Designing a minibinder for a SpoU-type methyltransferase

The target is a bacterial tRNA/rRNA methyltransferase SpoU type domain-containing protein.

Target sequence: MKRFHRDFRRKNPIRHDIVVILQSVEYPANVGSIFRIADAARIEELVLTGIAPIPPNATVVKVGRHKDKCVPWRYTKEVEPPIAELRDDGYRIFAMEITDKARPYHEINWPTKVGLVVGHEDHGVTRATLAQCDDAVFVPMWGRGLSLNVHVALAIVLFHIRYQGLSASL

Starting binder: MFDEEEEEERKKLKKKLMKFKKKIGHKVETDRKEYEVLEFTDKGLTFKVKSKKTGSEYNEYYNLETMSPRRLKKLIKLLEQ

Modelled complex:
Amino acid sequence: MKRFHRDFRRKNPIRHDIVVILQSVEYPANVGSIFRIADAARIEELVLTGIAPIPPNATVVKVGRHKDKCVPWRYTKEVEPPIAELRDDGYRIFAMEITDKARPYHEINWPTKVGLVVGHEDHGVTRATLAQCDDAVFVPMWGRGLSLNVHVALAIVLFHIRYQGLSASL
Amino acid sequence: MFDEEEEEERKKLKKKLMKFKKKIGHKVETDRKEYEVLEFTDKGLTFKVKSKKTGSEYNEYYNLETMSPRRLKKLIKLLEQ
């Protein structure tokens, strides 16, 4: 099992550099789940902001299966500075938020440097933060529900971007 | 998780960063921010940050145990000035 993943990674190098910014994701279980997802997708960095609980918070560490020890991460209070820094570094910034102008994640031609902003579980990504982002993206749904848990939506988008990195052969 | 080559680079960069380790209270700045070292260990680096634009003050925490080579390079550049 461990050898299978290592062989896969050797044959399929990462083609997209992804940084994920959490705008005040509040619940420790969601932050923990995001750490686990971030490790699995091998993101470049997880930036925790605002009221987000951070390691060594017990629930974050336990739910995240100690992936805070694998995933590069940092904390800062405000969301604006990390977005500005990434834009200066050539990243294109996408808010994961349903807006009138948001596009389905599968319609995006994902650039090699991607910033993804995940908002608060109830309040989403703030209007001020949306104004800093280059685009907004959403996960289309066919069921009766209107939204997914933030870590589930993030996983779908992250693994789509990784799949797109494979797509030279698809 | 880093492959073996990236992990070797990360270790070299972390050693270099720790050679630039500063005392608590050390200050550096960019055109946008003032940074003051509040804590600097092999596990973490905490700055007090003041925005030059707004004057607001806040803390930034950097986890050094998992820090990527890209972020390590940025911190080295900040601290060596």

Every structure here, and every verdict on whether binding rises, falls or holds, is computed rather than measured.

Would the binder bind better or worse after swapping its lysine 33 to tyrosine? Prediction: better. On the binder's second strand, Lys33 only grazes the target's Pro81, whereas tyrosine rests against it, probably because an aromatic ring suits proline's nonpolar surface. Elsewhere, binder Glu60 gains a salt bridge to target Arg74, while binder Lys74 loses one to target Glu85. The swap is kept.

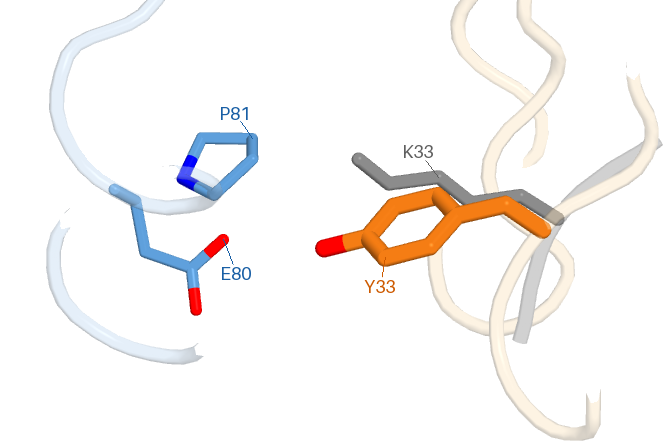
Binder lysine 33 (gray) to tyrosine (orange), with target Glu80 and Pro81 in blue. In every panel, a dashed line is a polar contact in that particular model; the text counts only contacts that most of the models share.

Does changing the binder's asparagine 63 to aspartate help or harm binding? Prediction: it harms. Both versions of this fourth-strand residue lie against target Trp73 and share a backbone hydrogen bond with it, so the contacts don't explain the drop. The new negative charge may be unwelcome near target Asp68. Asparagine stays.

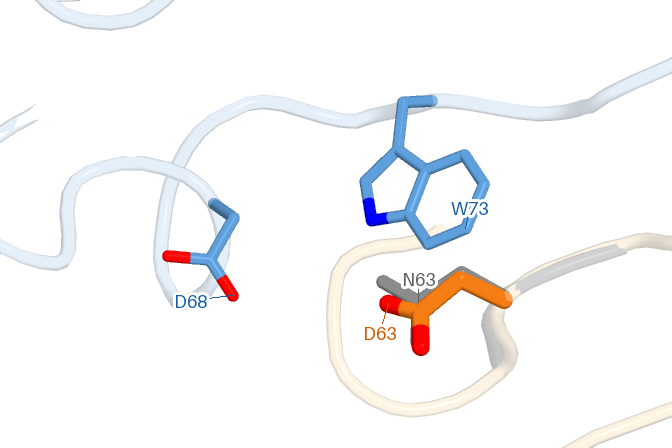
Binder asparagine 63 to aspartate, with target Asp68 and Trp73.

Is binding gained or reduced when the binder's serine 56 goes to asparagine? Prediction: neither; it's about the same. Neither small polar side chain makes lasting contact with the target from this spot on the fourth strand, and the mutant is set aside.

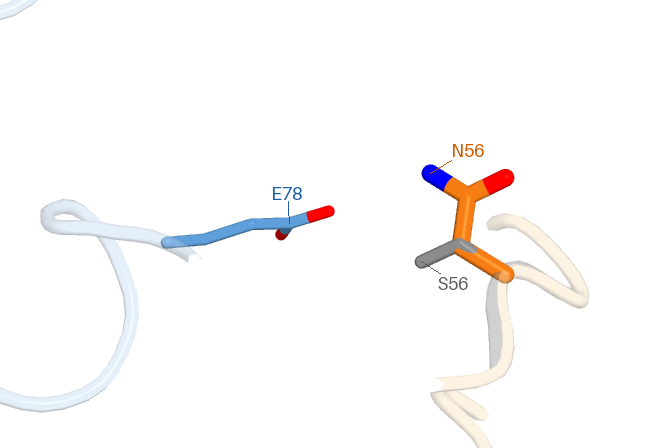
Binder serine 56 to asparagine, with target Glu78.

Would the binder do better or worse with a swap of its asparagine 63 to methionine? Prediction: worse, apparently. Methionine still touches target Trp73, but the backbone hydrogen bond disappears. Since aspartate keeps that bond and also falls short, the position may prefer asparagine's compact, neutral, polar side chain. The best design so far stands.

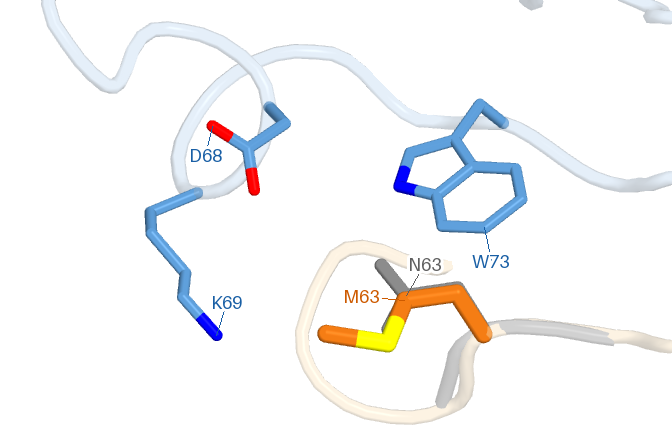
Binder asparagine 63 to methionine, with target Asp68, Lys69 and Trp73.

Does taking the binder's tyrosine 58 to tryptophan help or harm? Prediction: it helps. In the best design so far, this fourth-strand tyrosine leans on target Lys77. Tryptophan keeps that contact, extends over the target's Glu78 and Pro81, and hydrogen bonds to its Thr76. The larger ring system seems to cover this patch more fully, and Trp58 is carried forward.

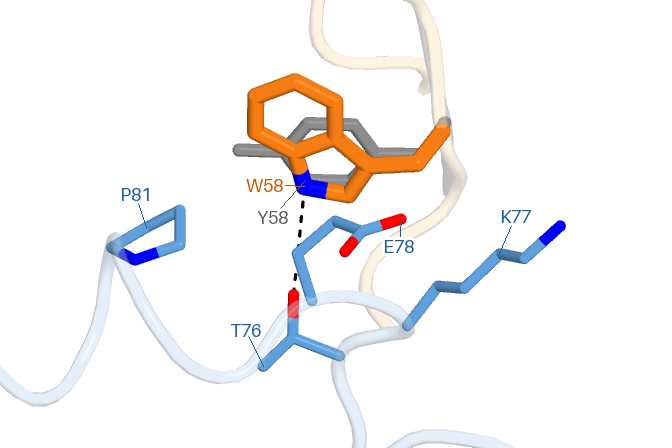
Binder tyrosine 58 to tryptophan, with target Thr76, Lys77, Glu78 and Pro81.

Is binding gained or reduced by swapping the binder's tyrosine 62 to glutamine? Prediction: reduced. From the fourth strand, tyrosine lies along target Arg74 and hydrogen bonds to it, while glutamine hardly reaches it. Arginine often settles against aromatic rings, so the missing ring is a plausible cause. Tyrosine remains.

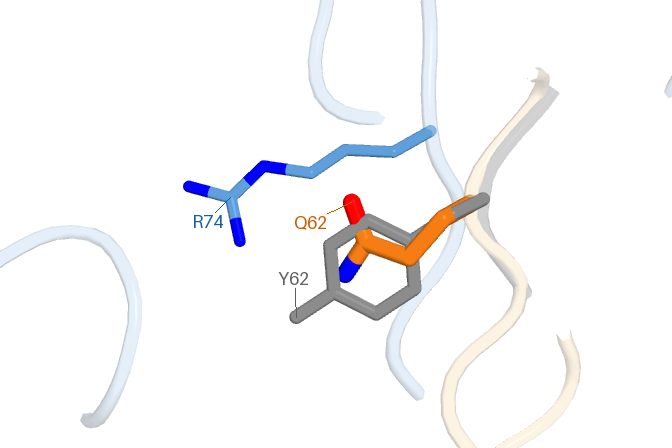
Binder tyrosine 62 to glutamine, with target Arg74.

Would binding be better or worse after changing the binder's serine 68 to methionine? Prediction: worse. This loop serine touches target Pro72 and hydrogen bonds to target Glu44. Methionine touches both but gives up the bond, and a greasy side chain is probably a poor partner for a carboxylate. The swap is dropped.

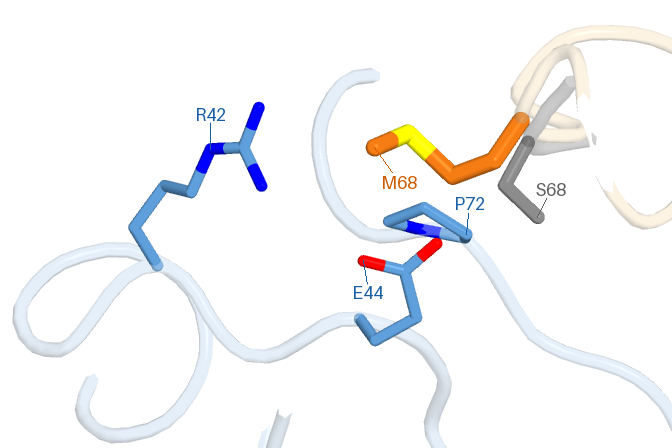
Binder serine 68 to methionine, with target Arg42, Glu44 and Pro72.

Does swapping the binder's arginine 70 to tyrosine help or harm? Prediction: neither, really. From the second helix, arginine forms salt bridges to target Glu45 and Asp89 and a hydrogen bond to target Tyr91. Tyrosine loses these, but still meets target Glu44 and hydrogen bonds to Asp89. Binder Lys74 also regains its bridge to target Glu85, which may help even the trade. Arginine is retained.

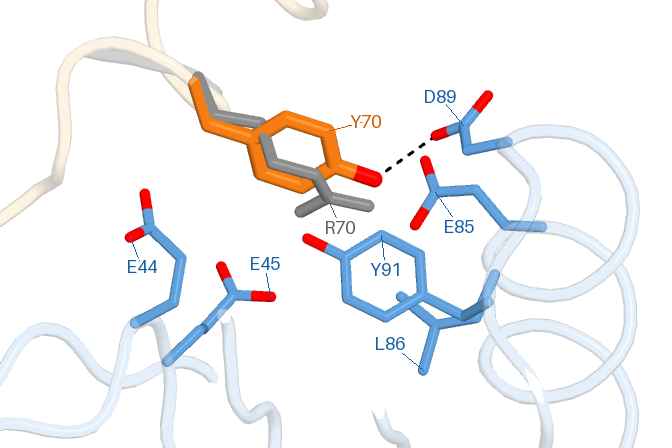
Binder arginine 70 to tyrosine, with target Glu44, Glu45, Glu85, Asp89 and Tyr91.

Is binding gained or reduced when the binder's tyrosine 62 goes to phenylalanine? Prediction: neither; it's essentially unchanged. Phenylalanine lacks the hydrogen bond to target Arg74 but still lies against it. Set beside the glutamine mutant, this suggests that the ring matters more than the hydroxyl. The best design so far keeps tyrosine.

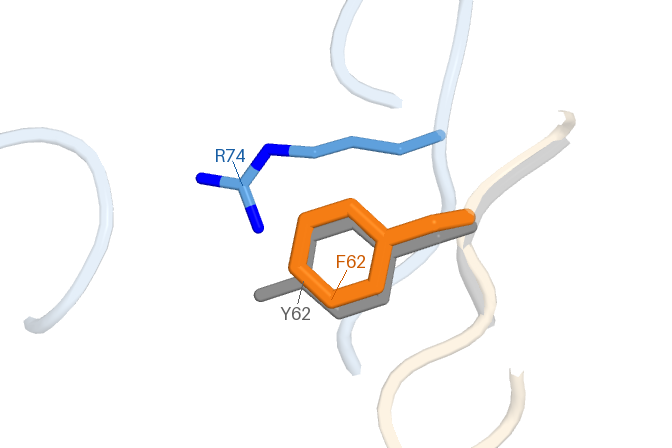
Binder tyrosine 62 to phenylalanine, with target Arg74.

Would the binder bind better or worse after swapping its glutamate 60 to valine? Prediction: far worse. This fourth-strand glutamate makes a salt bridge to target Arg74 and a hydrogen bond to target Thr76, whereas valine merely rests on Thr76. Arg74 also loses its hydrogen bond with binder Tyr62 and its packing with binder Arg71, so glutamate may hold it in position for those neighbours. Glu60 stays.

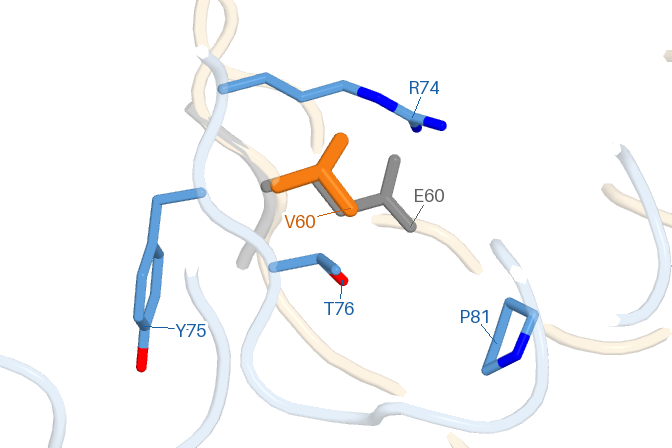
Binder glutamate 60 to valine, with target Arg74, Tyr75, Thr76 and Pro81.

Does changing the binder's threonine 66 to tyrosine help or harm binding? Prediction: it harms, badly. The loop threonine nestles against the target's Lys69, Cys70 and Val71, hydrogen bonding to the Val71 backbone. The mutant cannot be placed reliably on the target, so its contacts are unknown, though the ring may simply be too bulky for this niche. Threonine remains.

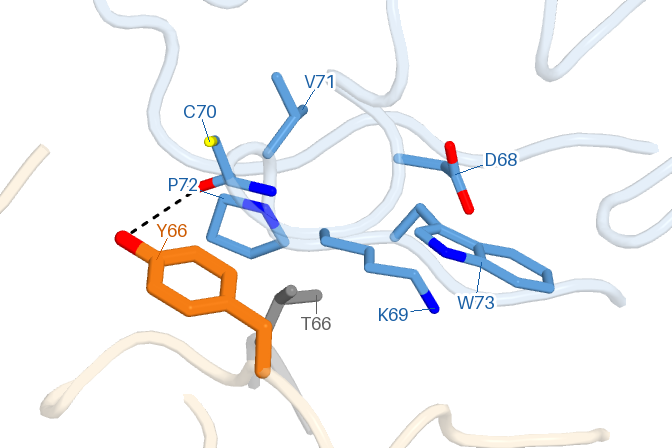
Binder threonine 66 to tyrosine, with the target stretch from Asp68 to Trp73.

Is binding gained or reduced by taking the binder's glutamate 60 to methionine? Prediction: greatly reduced. Like valine, methionine touches target Thr76 but offers neither the hydrogen bond to it nor the salt bridge to target Arg74. With short and long nonpolar side chains faring alike, the carboxylate looks like the important feature. The swap is discarded.

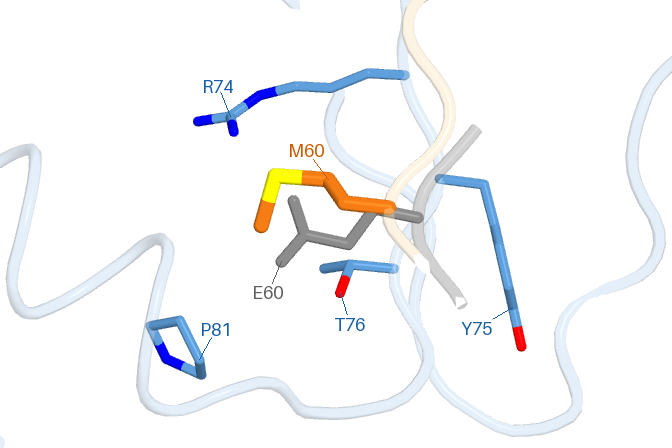
Binder glutamate 60 to methionine, with target Arg74, Tyr75, Thr76 and Pro81.

Would binding be better or worse after swapping the binder's serine 68 to lysine? Prediction: neither, it should be similar. Lysine keeps contact with target Pro72 and replaces the hydrogen bond to target Glu44 with a salt bridge, though it also approaches the positive target Arg42. A polar link to Glu44 may be what separates serine and lysine from methionine. Serine stays.

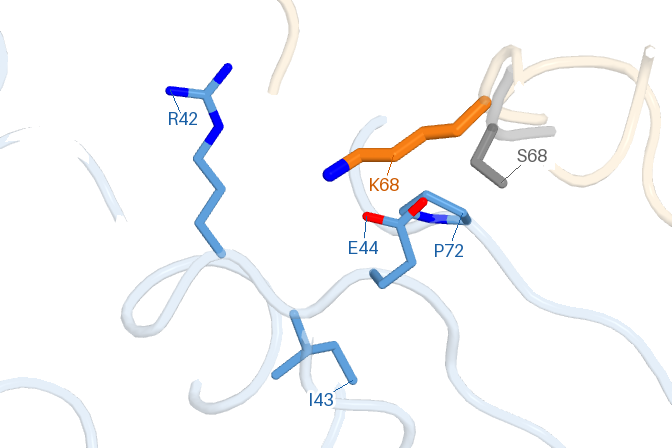
Binder serine 68 to lysine, with target Arg42, Ile43, Glu44 and Pro72.

Does changing the binder's serine 56 to lysine help or harm? Prediction: it helps. Where serine has no steady partner, lysine lies against target Glu78 and forms a salt bridge, apparently supplying reach and charge that asparagine also lacks. Along the same strand, binder Asn59 gains a backbone hydrogen bond with target Lys77. Lys56 joins the best design so far.

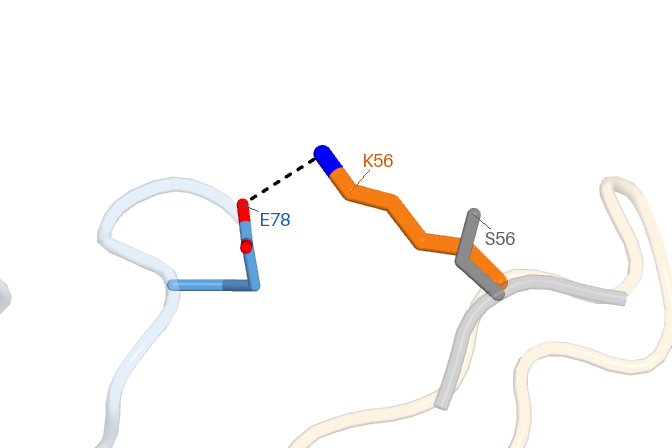
Binder serine 56 to lysine, with target Glu78.

Is binding gained or reduced when the binder's aspartate 3 goes to threonine? Prediction: neither; it holds about level. In the loop at the start of the chain, aspartate only brushes target Arg42 and threonine finds no regular contact, so there seems little to lose. Aspartate is left in place.

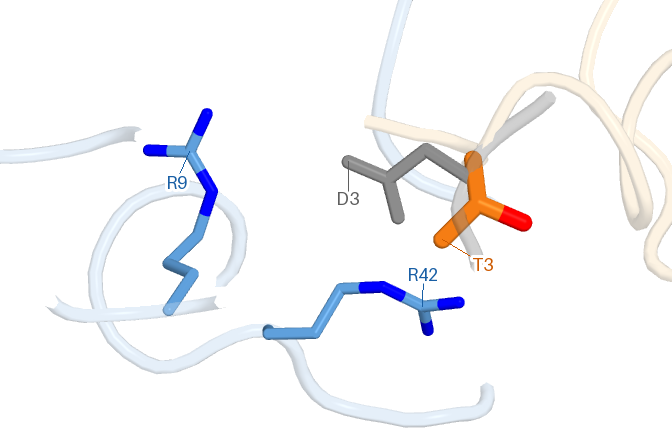
Binder aspartate 3 to threonine, with target Arg9 and Arg42.

Would the binder bind better or worse after swapping its methionine 67 to alanine? Prediction: better. At this loop position, either side chain makes only glancing contact with target Pro72, so the contacts leave the gain unexplained. The swap is kept.

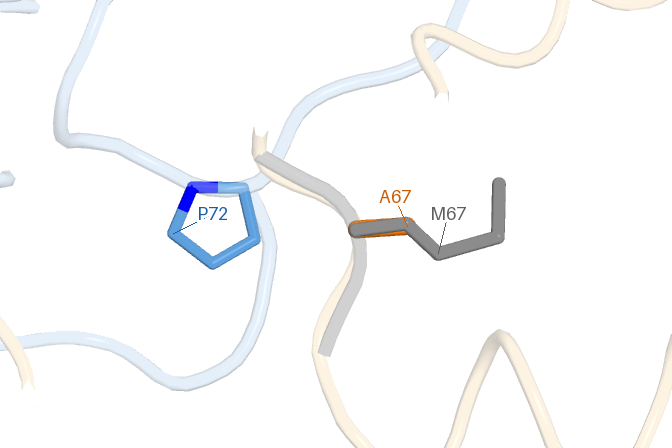
Binder methionine 67 to alanine, with target Pro72.

The best design overall combines Tyr33, Lys56, Trp58 and Ala67. It is predicted to bind far better than the start, and its interface is modelled with confidence.

Final binder: MFDEEEEEERKKLKKKLMKFKKKIGHKVETDRYEYEVLEFTDKGLTFKVKSKKTGKEWNEYYNLETASPRRLKKLIKLLEQ

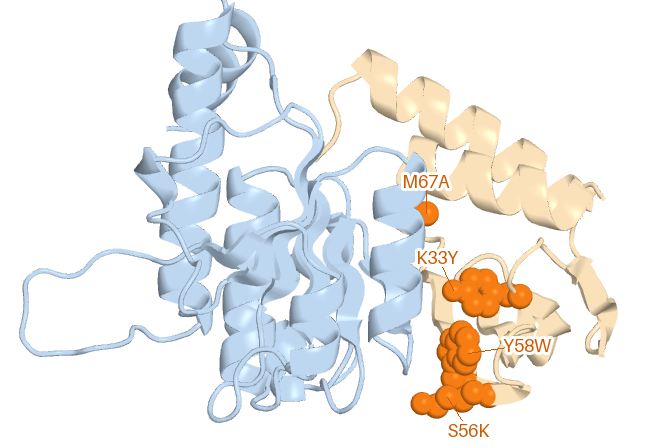
The final complex, with the target in pale blue, the binder in pale orange and side chains that differ from the start as orange spheres.

For this target, the predictions favor a binder strand that pairs with the target's backbone, here through binder Asn59, Tyr61 and Asn63 opposite target Lys77, Tyr75 and Trp73. On that strand they favor glutamate at 60 and an aromatic ring at 62, both engaging target Arg74, along with asparagine at 63. Predicted binding improves with tyrosine at binder position 33 and tryptophan at 58 around target Pro81, and with lysine at 56 reaching target Glu78.

In the binder's following loop, the preference is for compact threonine at 66, alanine over methionine at 67, and a polar partner for target Glu44 at 68. Binder Arg70, Arg71 and Lys74 face the target's acidic Glu45, Glu85 and Asp89, although tyrosine serves about as well at 70. The predictions argue most strongly against nonpolar side chains at binder position 60 and a bulky ring at 66, and also against losing the ring at 62, aspartate or methionine at 63, and methionine at 68.